# Mutating a minibinder against MraZ

The target is the transcriptional regulator MraZ from Nitrosomonas eutropha.

Target sequence: MFRGSTQLNLDSKGRLAIPAKYRNELFANCGGNIVVTADPSRCLLIYPQPVWEPIEKKLSGFSSFNPQIRSLQRLIIGNACDVEMDGSGRILISAPLRQFAGLQKEVVLAGQGEKFELWDMAKWDLEIDTATACKDGDIPPELEGFSL

Starting binder sequence: SPDEVVARFFFRNMAEELKAQLRRRRAAGDPEAARLLREVSLLSRVILAHGRFTAQLVDDVQAVFAAPEDEQVDAGLELLRRLMREIKRRRQ

Predicted starting complex, target first:
Amino acid sequence: MFRGSTQLNLDSKGRLAIPAKYRNELFANCGGNIVVTADPSRCLLIYPQPVWEPIEKKLSGFSSFNPQIRSLQRLIIGNACDVEMDGSGRILISAPLRQFAGLQKEVVLAGQGEKFELWDMAKWDLEIDTATACKDGDIPPELEGFSL
Amino acid sequence: SPDEVVARFFFRNMAEELKAQLRRRRAAGDPEAARLLREVSLLSRVILAHGRFTAQLVDDVQAVFAAPEDEQVDAGLELLRRLMREIKRRRQ
């Protein structure tokens, strides 16, 4: 469904203009109703609300006894924000979520099937550089023959 | 599927915690920490790209965090290497 990456700028209020190529699909699939939340890798996740709802239900169903589960639930469910795409195709990224992901002005919106990831540009560039910096003598034997 | 997405959340959470622990060890002067940090980073990226994410992985991740904190990196690396072997076996 969603694929490819696009470099974008947040405006001064923290709004992100969704690329036009995705707007019609988002309106058709979810009426512009979107969920933004945090990911453990310090990026943001952007889901159409109907895609998010069964994921949230499943994650909520795990036992709260386990501190790691509670922490993950707190991170992902506790930071989830419902937002509506406006008439110009913009969504507001809350200040707490921008702070969590370290978002500056320049960001990357990466399509990942049924969702997007939103990354700070510098963090995205570092992730790409790390993936391409592998050297033969430094690669674990288990990685031989795989692309990163 | 929601099961796959949740399993990916658990896996990413573990990978980030293992890297955070290894960064602290590196800052404290542990000579192996940089190599282990690179290994965790590379294996987790391959597993995220090529692995199967099932409800069993959620249990496996929880088992890593059930270990004492000073044993979690070793337990996590054992899980990462096992998952990598499973990926390799499926490709052969």

Every structure and effect described here is a computational prediction, unconfirmed by experiment.

## Trial 1: N13->F

N13->F, in the binder's first helix, is predicted to stabilize the complex. The asparagine lies against target P40 and L72; phenylalanine keeps both and also reaches target Q68 and S71. Burying a larger, nonpolar side chain here probably outweighs the salt bridges lost from binder R12 to target E117 and from binder R45 to target E127. This design becomes the template, the best so far, on which the next trial builds.

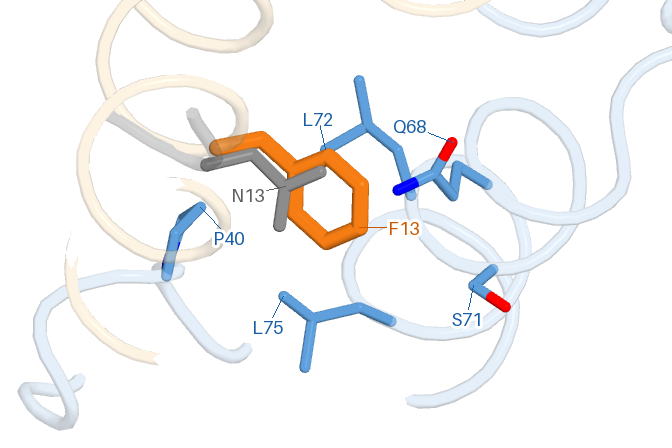
N13->F, with the old side chain in gray, the new one in orange, and target P40, Q68, S71, L72 and L75 in blue. The close-ups each come from a single predicted structure, whose polar contacts are dashed; some don't hold up in repeat predictions, and the text doesn't count them.

## Trial 2: R12->T and F65->L

With R12->T and F65->L, computed binding goes up. Threonine gives up arginine's salt bridge to target D39 but stays against target P40. In helix 3, leucine loses the ring's contacts with target Q68 and I69, while the backbone hydrogen bond to target N66 persists. These losses do not explain the gain, and neither mutation can be credited alone. Both enter the template.

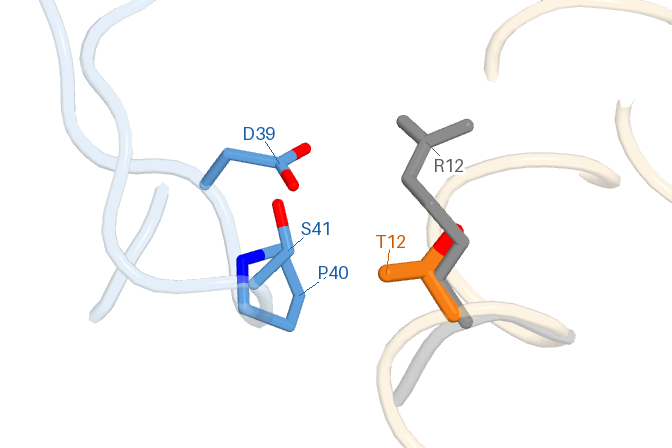
R12->T beside target D39, P40 and S41.

## Trial 3: F13->M

F13->M is predicted to be neutral. Methionine meets the same target residues as phenylalanine: P40, Q68 and L72. This suggests that the site rewards nonpolar bulk and does not strictly need an aromatic ring. The template keeps F13.

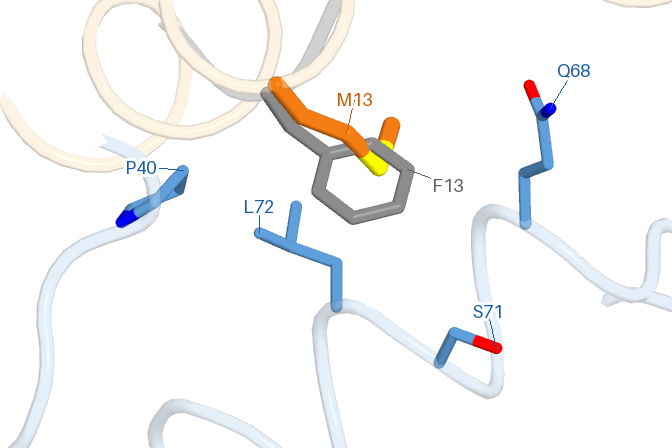
F13->M among target P40, Q68, S71 and L72.

## Trial 4: F13->Q and L42->G

After F13->Q and L42->G, predicted binding is weaker. Glutamine hydrogen bonds to the backbone of target Q68 but lets go of target P40. In helix 2, glycine has no side chain to replace leucine's packing against target P140 and L143, and it generally favors helices less. Reduced nonpolar contact at either site could be responsible, and neither mutation is kept.

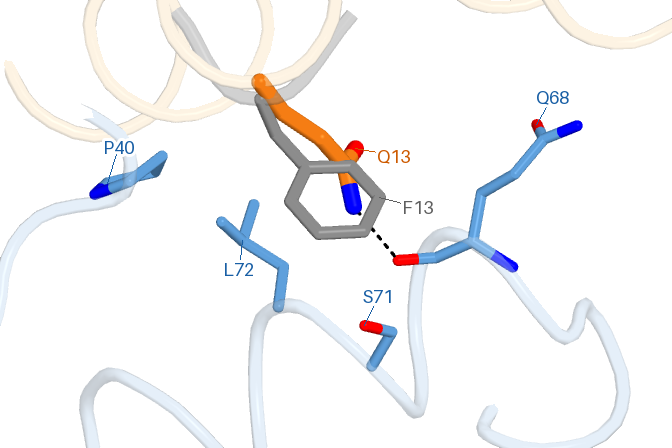
F13->Q with target P40, Q68, S71 and L72.

## Trial 5: V6->Y, E16->Y, R45->W and L65->T

Together, V6->Y, E16->Y, R45->W and L65->T are predicted to be strongly deleterious. The binder can no longer be placed reliably, so its new contacts are unknown. In the template, binder V6 nestles among target K58, L59 and F62, where tyrosine may be too large, although any of the other mutations could contribute. The template stands.

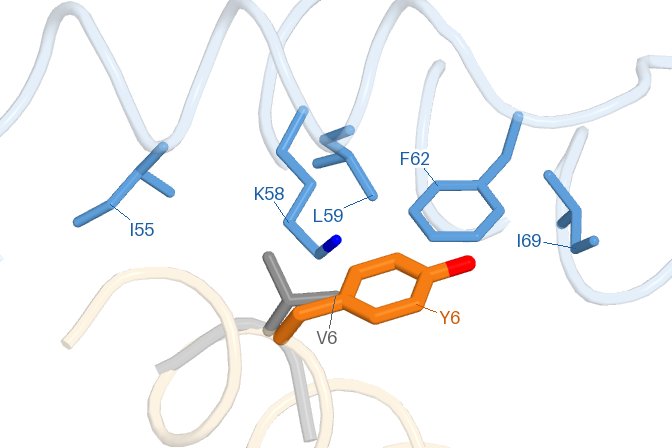
V6->Y near target I55, K58, L59, F62 and I69.

## Trial 6: F10->M, R45->A, V58->A and L80->I

Combining F10->M, R45->A, V58->A and L80->I sends computed binding sharply down. Binder F10 spans target L59, F62, I69 and L72, whereas methionine reaches only F62 and L72. Binder A58 loses valine's contact with target F62, and binder A45 cannot form the salt bridge to target E127. Binder position 80 has no lasting target contact either way. Thinner packing around target F62 is a plausible cause, and the set is discarded.

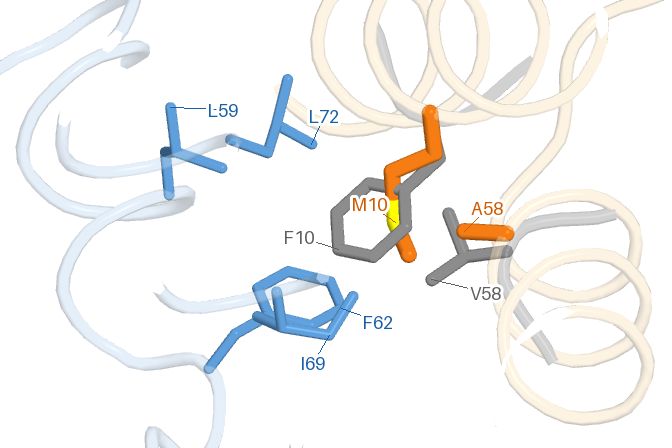
F10->M and V58->A with target L59, F62, I69 and L72.

## Trial 7: F9->M, F11->V, R45->A and L65->F

The design with F9->M, F11->V, R45->A and L65->F is predicted to bind slightly more weakly. Methionine retains target I55 and I76 but misses target L45 and W52, and alanine again removes the salt bridge to target E127. Binder F65 regains target Q68 and I69, while binder position 11 stays off the interface. The small decline cannot be assigned to one mutation, and the template is unchanged.

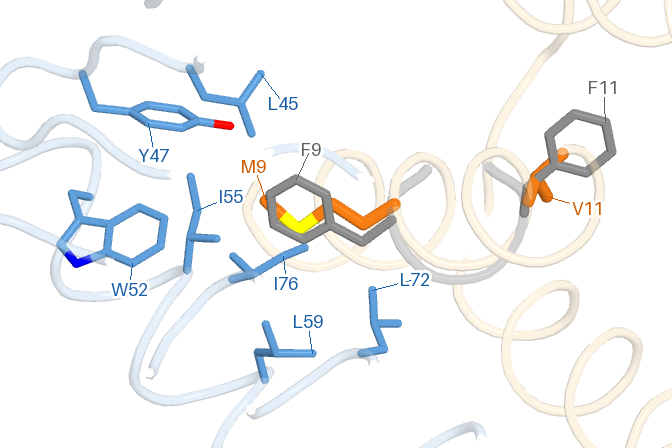
F9->M and F11->V with target residues including L45, W52, I55 and I76.

## Trial 8: P2->K, D3->Q, R38->N and K88->R

P2->K, D3->Q, R38->N and K88->R are predicted to destabilize the complex. Binder K2 keeps proline's contacts, but binder Q3 trades a salt bridge with target K58 for a hydrogen bond, and binder N38 loses target D138. In helix 4, the new arginine bonds to the target backbone at E144 instead of E142. The whole binder shifts, and its V46 and H50 leave target F146, which may account for the decline. Nothing carries forward.

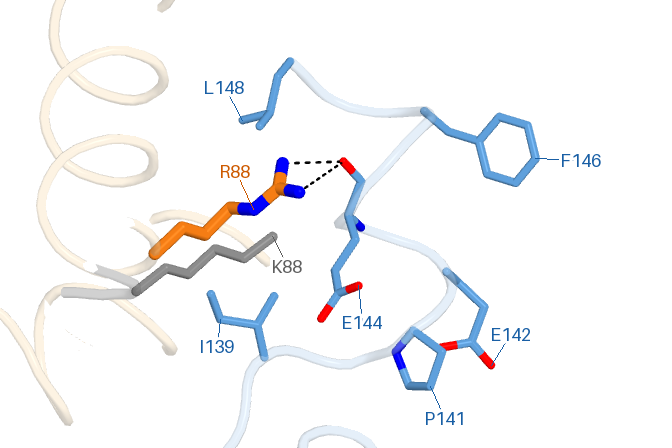
K88->R beside target I139, E142, E144, F146 and L148.

## Trial 9: T12->Y, F13->W, E16->I and L42->M

With T12->Y, F13->W, E16->I and L42->M, computed binding goes down. Tryptophan extends to target S71 and L75 and hydrogen bonds to the backbone of target Q68. Tyrosine picks up target S41 as isoleucine loses it, and methionine preserves leucine's contacts. The contacts offer no clear explanation, though two bulky neighbors might crowd the loop around target P40. The template stays as it is.

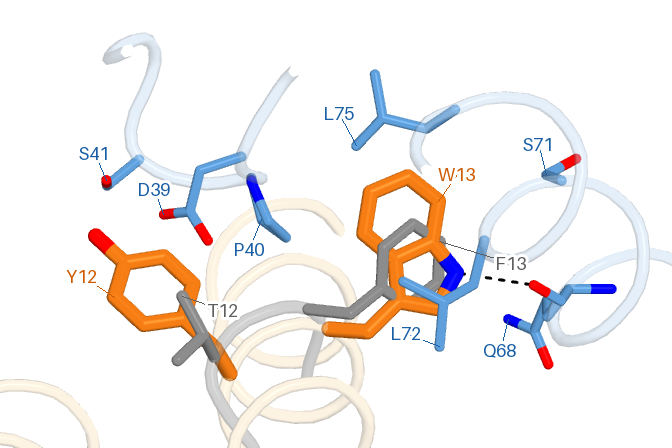
F13->W and T12->Y with target P40, S41, Q68, S71, L72 and L75.

## Trial 10: S41->T and H50->Y

The binder mutations S41->T and H50->Y, both in helix 2, leave predicted binding about the same. Neither serine nor threonine holds a contact with the target. Tyrosine keeps histidine's contact with target F146 and adds target L148, but binder L42 loses target L143. The extra reach brings no clear net benefit, so the pair is not adopted.

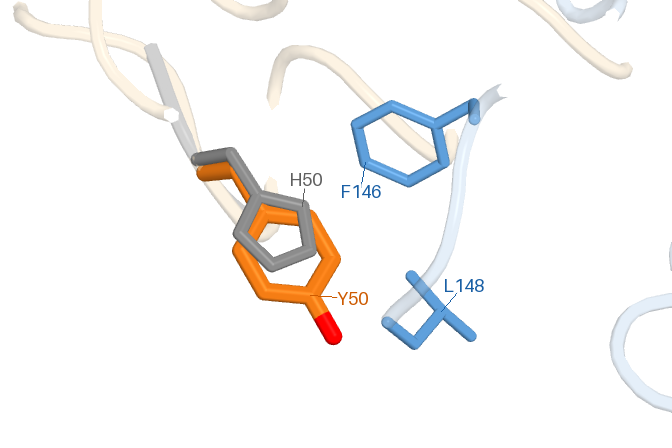
H50->Y next to target F146 and L148.

## Trial 11: V5->L and V6->M

V5->L and V6->M make predicted binding much weaker. Leucine still rests on target I55, and methionine keeps target K58 and L59 but loses target F62. Along the same helix, binder P2, F9 and T12 lose target I55, W52 and P40, respectively. The longer side chains may keep helix 1 from seating closely, and the template retains both valines.

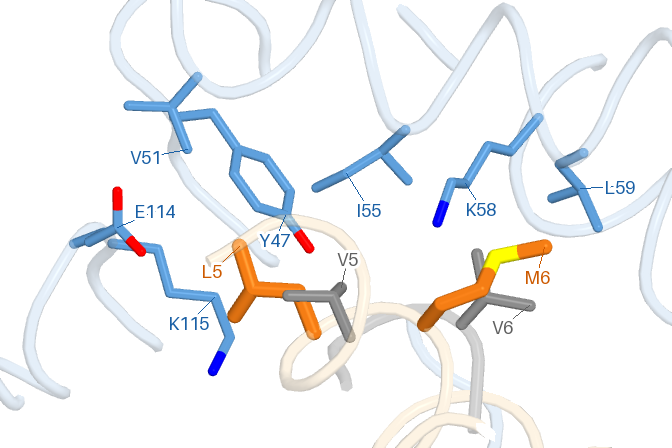
V6->M and V5->L with target residues including Y47, I55, K58 and L59.

## Trial 12: F9->V and K88->Y

The pair F9->V and K88->Y is predicted to be deleterious. Valine touches target L72 and I76 but gives up the ring's contacts with target L45, W52 and I55. Tyrosine lies against target F146 and adds hydrogen bonds to the target backbone. One reading is that these bonds cannot make up for an underfilled hydrophobic site, though neither mutation is tested alone. Both are dropped.

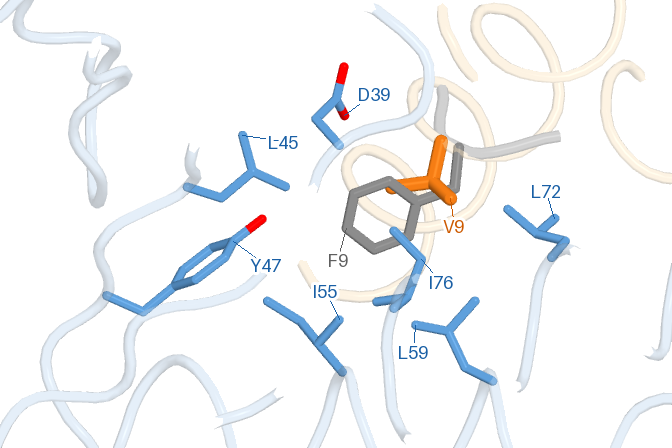
F9->V among target L45, Y47, I55, L72 and I76.

## Trial 13: V5->T, F9->M, R45->A and H50->Y

As a group, V5->T, F9->M, R45->A and H50->Y are predicted to be neutral. Threonine keeps target I55, methionine loses target L45 and W52, and tyrosine adds target L148. Alanine forfeits the salt bridge to target E127, which therefore seems dispensable in this setting. That hints that the large drop in trial 6 involves its other mutations. The template does not change.

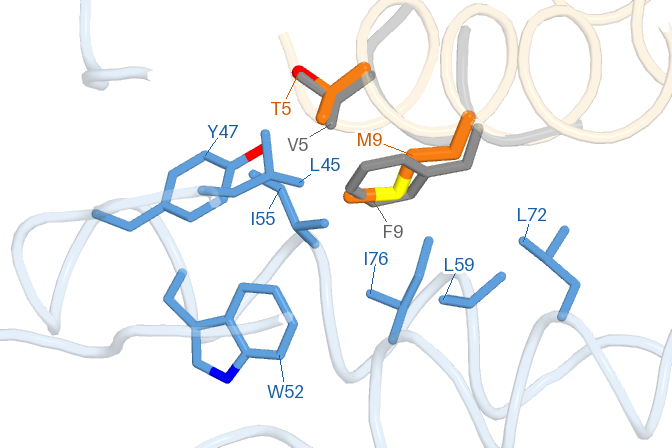
F9->M and V5->T with target L45, Y47, W52, I55 and I76.

## Trial 14: D3->Q

With D3->Q alone, computed binding holds steady. Near the start of helix 1, glutamine replaces the salt bridge to target K58 with a hydrogen bond and packing against the same lysine. An uncharged polar partner apparently suffices, so this mutation by itself is unlikely to explain trial 8. The template keeps D3.

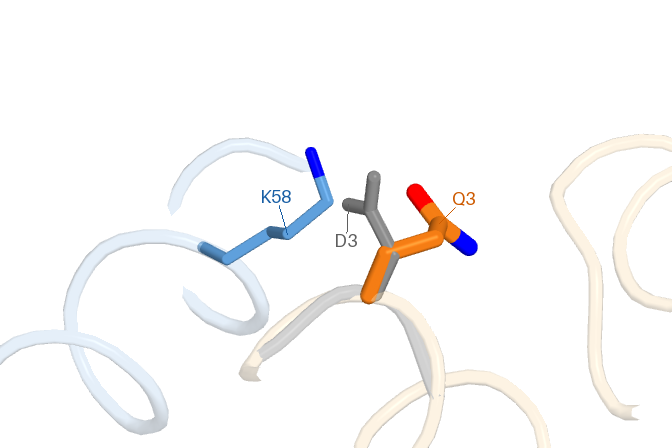
D3->Q beside target K58.

## Trial 15: P2->L, F13->W, L65->Q and A66->S

A binder carrying P2->L, F13->W, L65->Q and A66->S is predicted to bind more weakly. Leucine adds target K58 and tryptophan adds target I69. Glutamine meets target Q68 but loses the backbone hydrogen bond to target N66, which serine, like alanine, only grazes. Binder V6 and F9 also lose target L59 and W52, respectively. As in trial 9, tryptophan may be too bulky, but its effect is not isolated. None is retained.

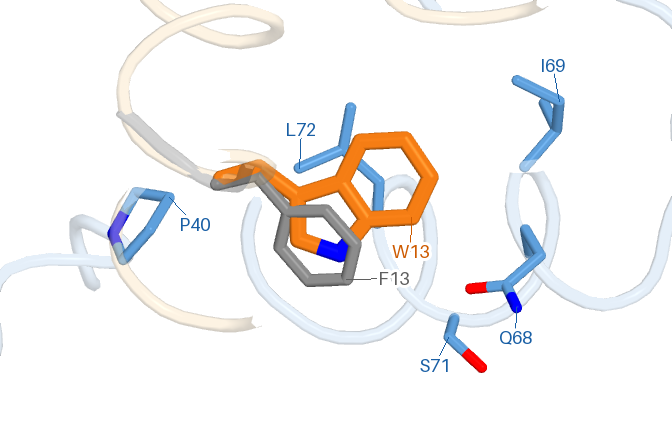
F13->W among target P40, Q68, I69, S71 and L72.

## Trial 16: V5->A, F9->M, E17->Q and H50->Y

A binder carrying V5->A, F9->M, E17->Q and H50->Y is predicted to bind more tightly. Alanine still touches target I55, methionine exchanges target L45 and W52 for target Y47, and tyrosine adds target L148 to F146. Glutamine, like glutamate, only brushes target Q68. Elsewhere, binder R38 gains a salt bridge to target D138, and binder R91 bonds to the backbone of target S147.

The neutral trial 13 also includes F9->M and H50->Y, so the difference presumably lies with binder A5, Q17, the retained R45 or their combination. All four mutations join the template.

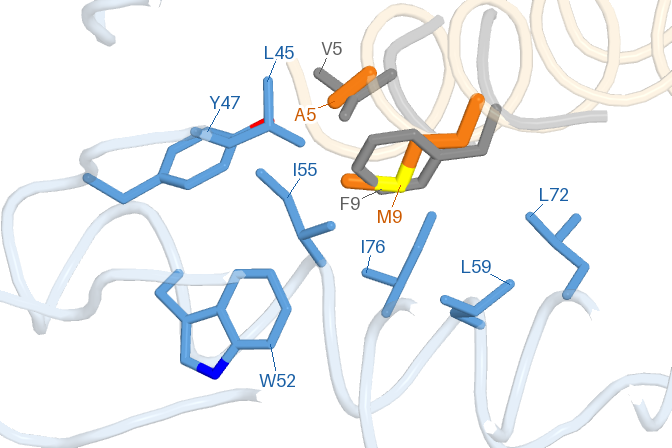
F9->M and V5->A with target L45, Y47, W52, I55 and I76.

## Trial 17: D3->Q, E16->Q, L65->T and Q72->Y

D3->Q, E16->Q, L65->T and Q72->Y lower computed binding relative to the new template. Binder Q16 keeps target P40 and S41, and binder T65 gains a hydrogen bond to target N66. However, binder Q3 loses the salt bridge to target K58, and binder Y72, in helix 4, loses the hydrogen bond to target Q68. The salt bridge to target D138 also disappears. These polar losses may add up, and the set is rejected.

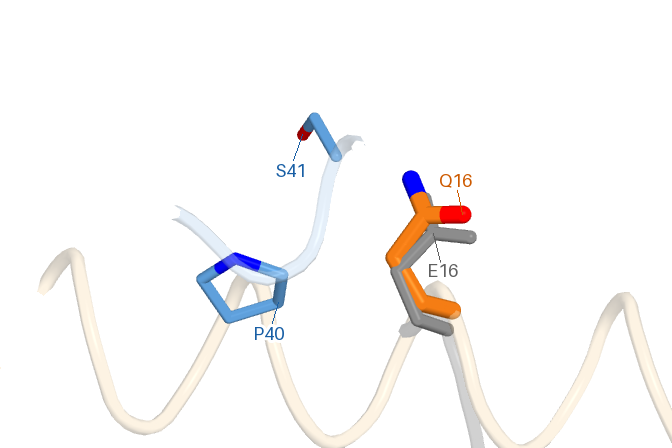
E16->Q beside target P40 and S41.

## Trial 18: F13->Y and L22->A

F13->Y with L22->A makes little difference to predicted binding. Tyrosine covers target P40, Q68 and L72 as phenylalanine does, and adds target S71. Binder position 22 has no persistent target contact before or after. The added hydroxyl seems to be tolerated without offering an advantage, and the template is left alone.

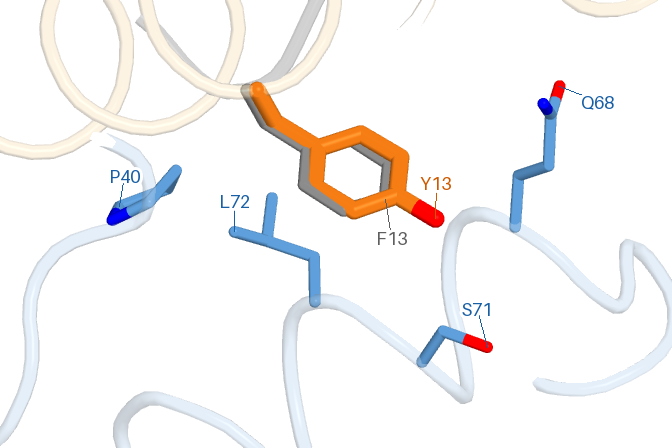
F13->Y among target P40, Q68, S71 and L72.

## Trial 19: L42->S

L42->S is predicted to be neutral. Serine keeps target P140 but loses target C134 and L143, while binder E39 and L43 gain contact with target E142. A large nonpolar side chain thus appears optional here, which points to F13->Q or glycine's flexibility as the likelier problem in trial 4. The template keeps L42.

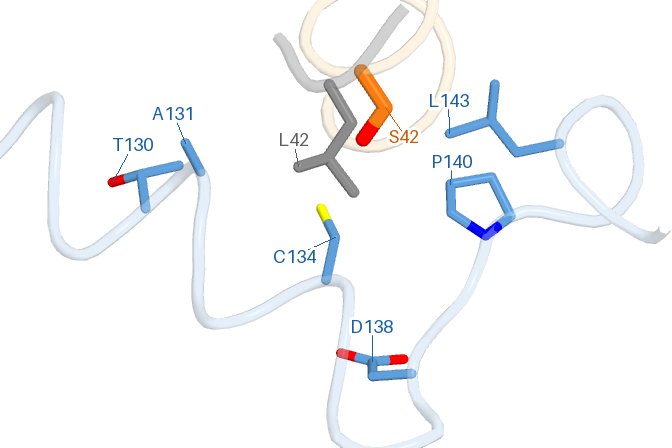
L42->S near target C134, D138, P140 and L143.

## The final design

The best design overall is the template from trial 16, whose predicted binding is far stronger than that of the starting binder. It carries V5->A, F9->M, R12->T, N13->F, E17->Q, H50->Y and F65->L, and its interface is predicted with confidence.

Final binder sequence: SPDEAVARMFFTFMAEQLKAQLRRRRAAGDPEAARLLREVSLLSRVILAYGRFTAQLVDDVQAVLAAPEDEQVDAGLELLRRLMREIKRRRQ

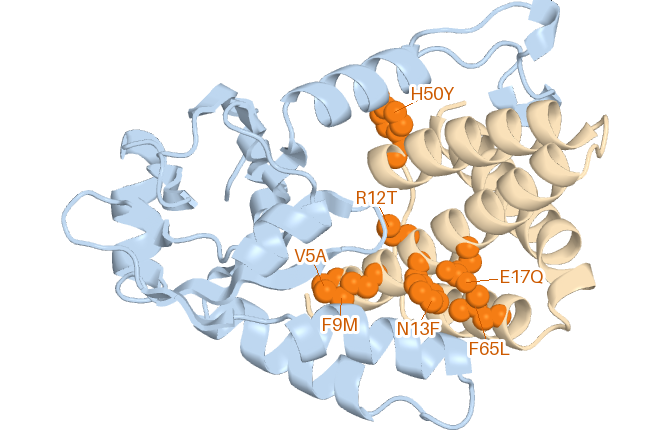
The final complex, with the target in pale blue, the binder in pale orange and the side chains that differ from the start as orange spheres.

## What MraZ wants from a binder

The predictions favor a closely fitted, nonpolar face on binder helix 1. The clearest evidence is at binder position 13, where phenylalanine improves on asparagine against target P40, Q68 and L72, and methionine or tyrosine does about as well. Binder F10 and V58 cover target F62, and binder position 9 accommodates phenylalanine or methionine against target I55 and I76. Compact side chains appear to suit binder positions 5, 6 and 12.

At the target's C-terminal end, binder V46, Y50, M84, I87 and R91 gather around target F146, while binder K88 hydrogen bonds to the nearby backbone. Binder L42 and the salt bridges from binder D3 and R45 each appear replaceable in at least one setting.

The predictions disfavor designs that enlarge binder positions 5 and 6, trim F10 and V58 together, or place valine at 9 or glutamine or tryptophan at 13. These warnings all come from combined mutations, so they are less certain for any one residue.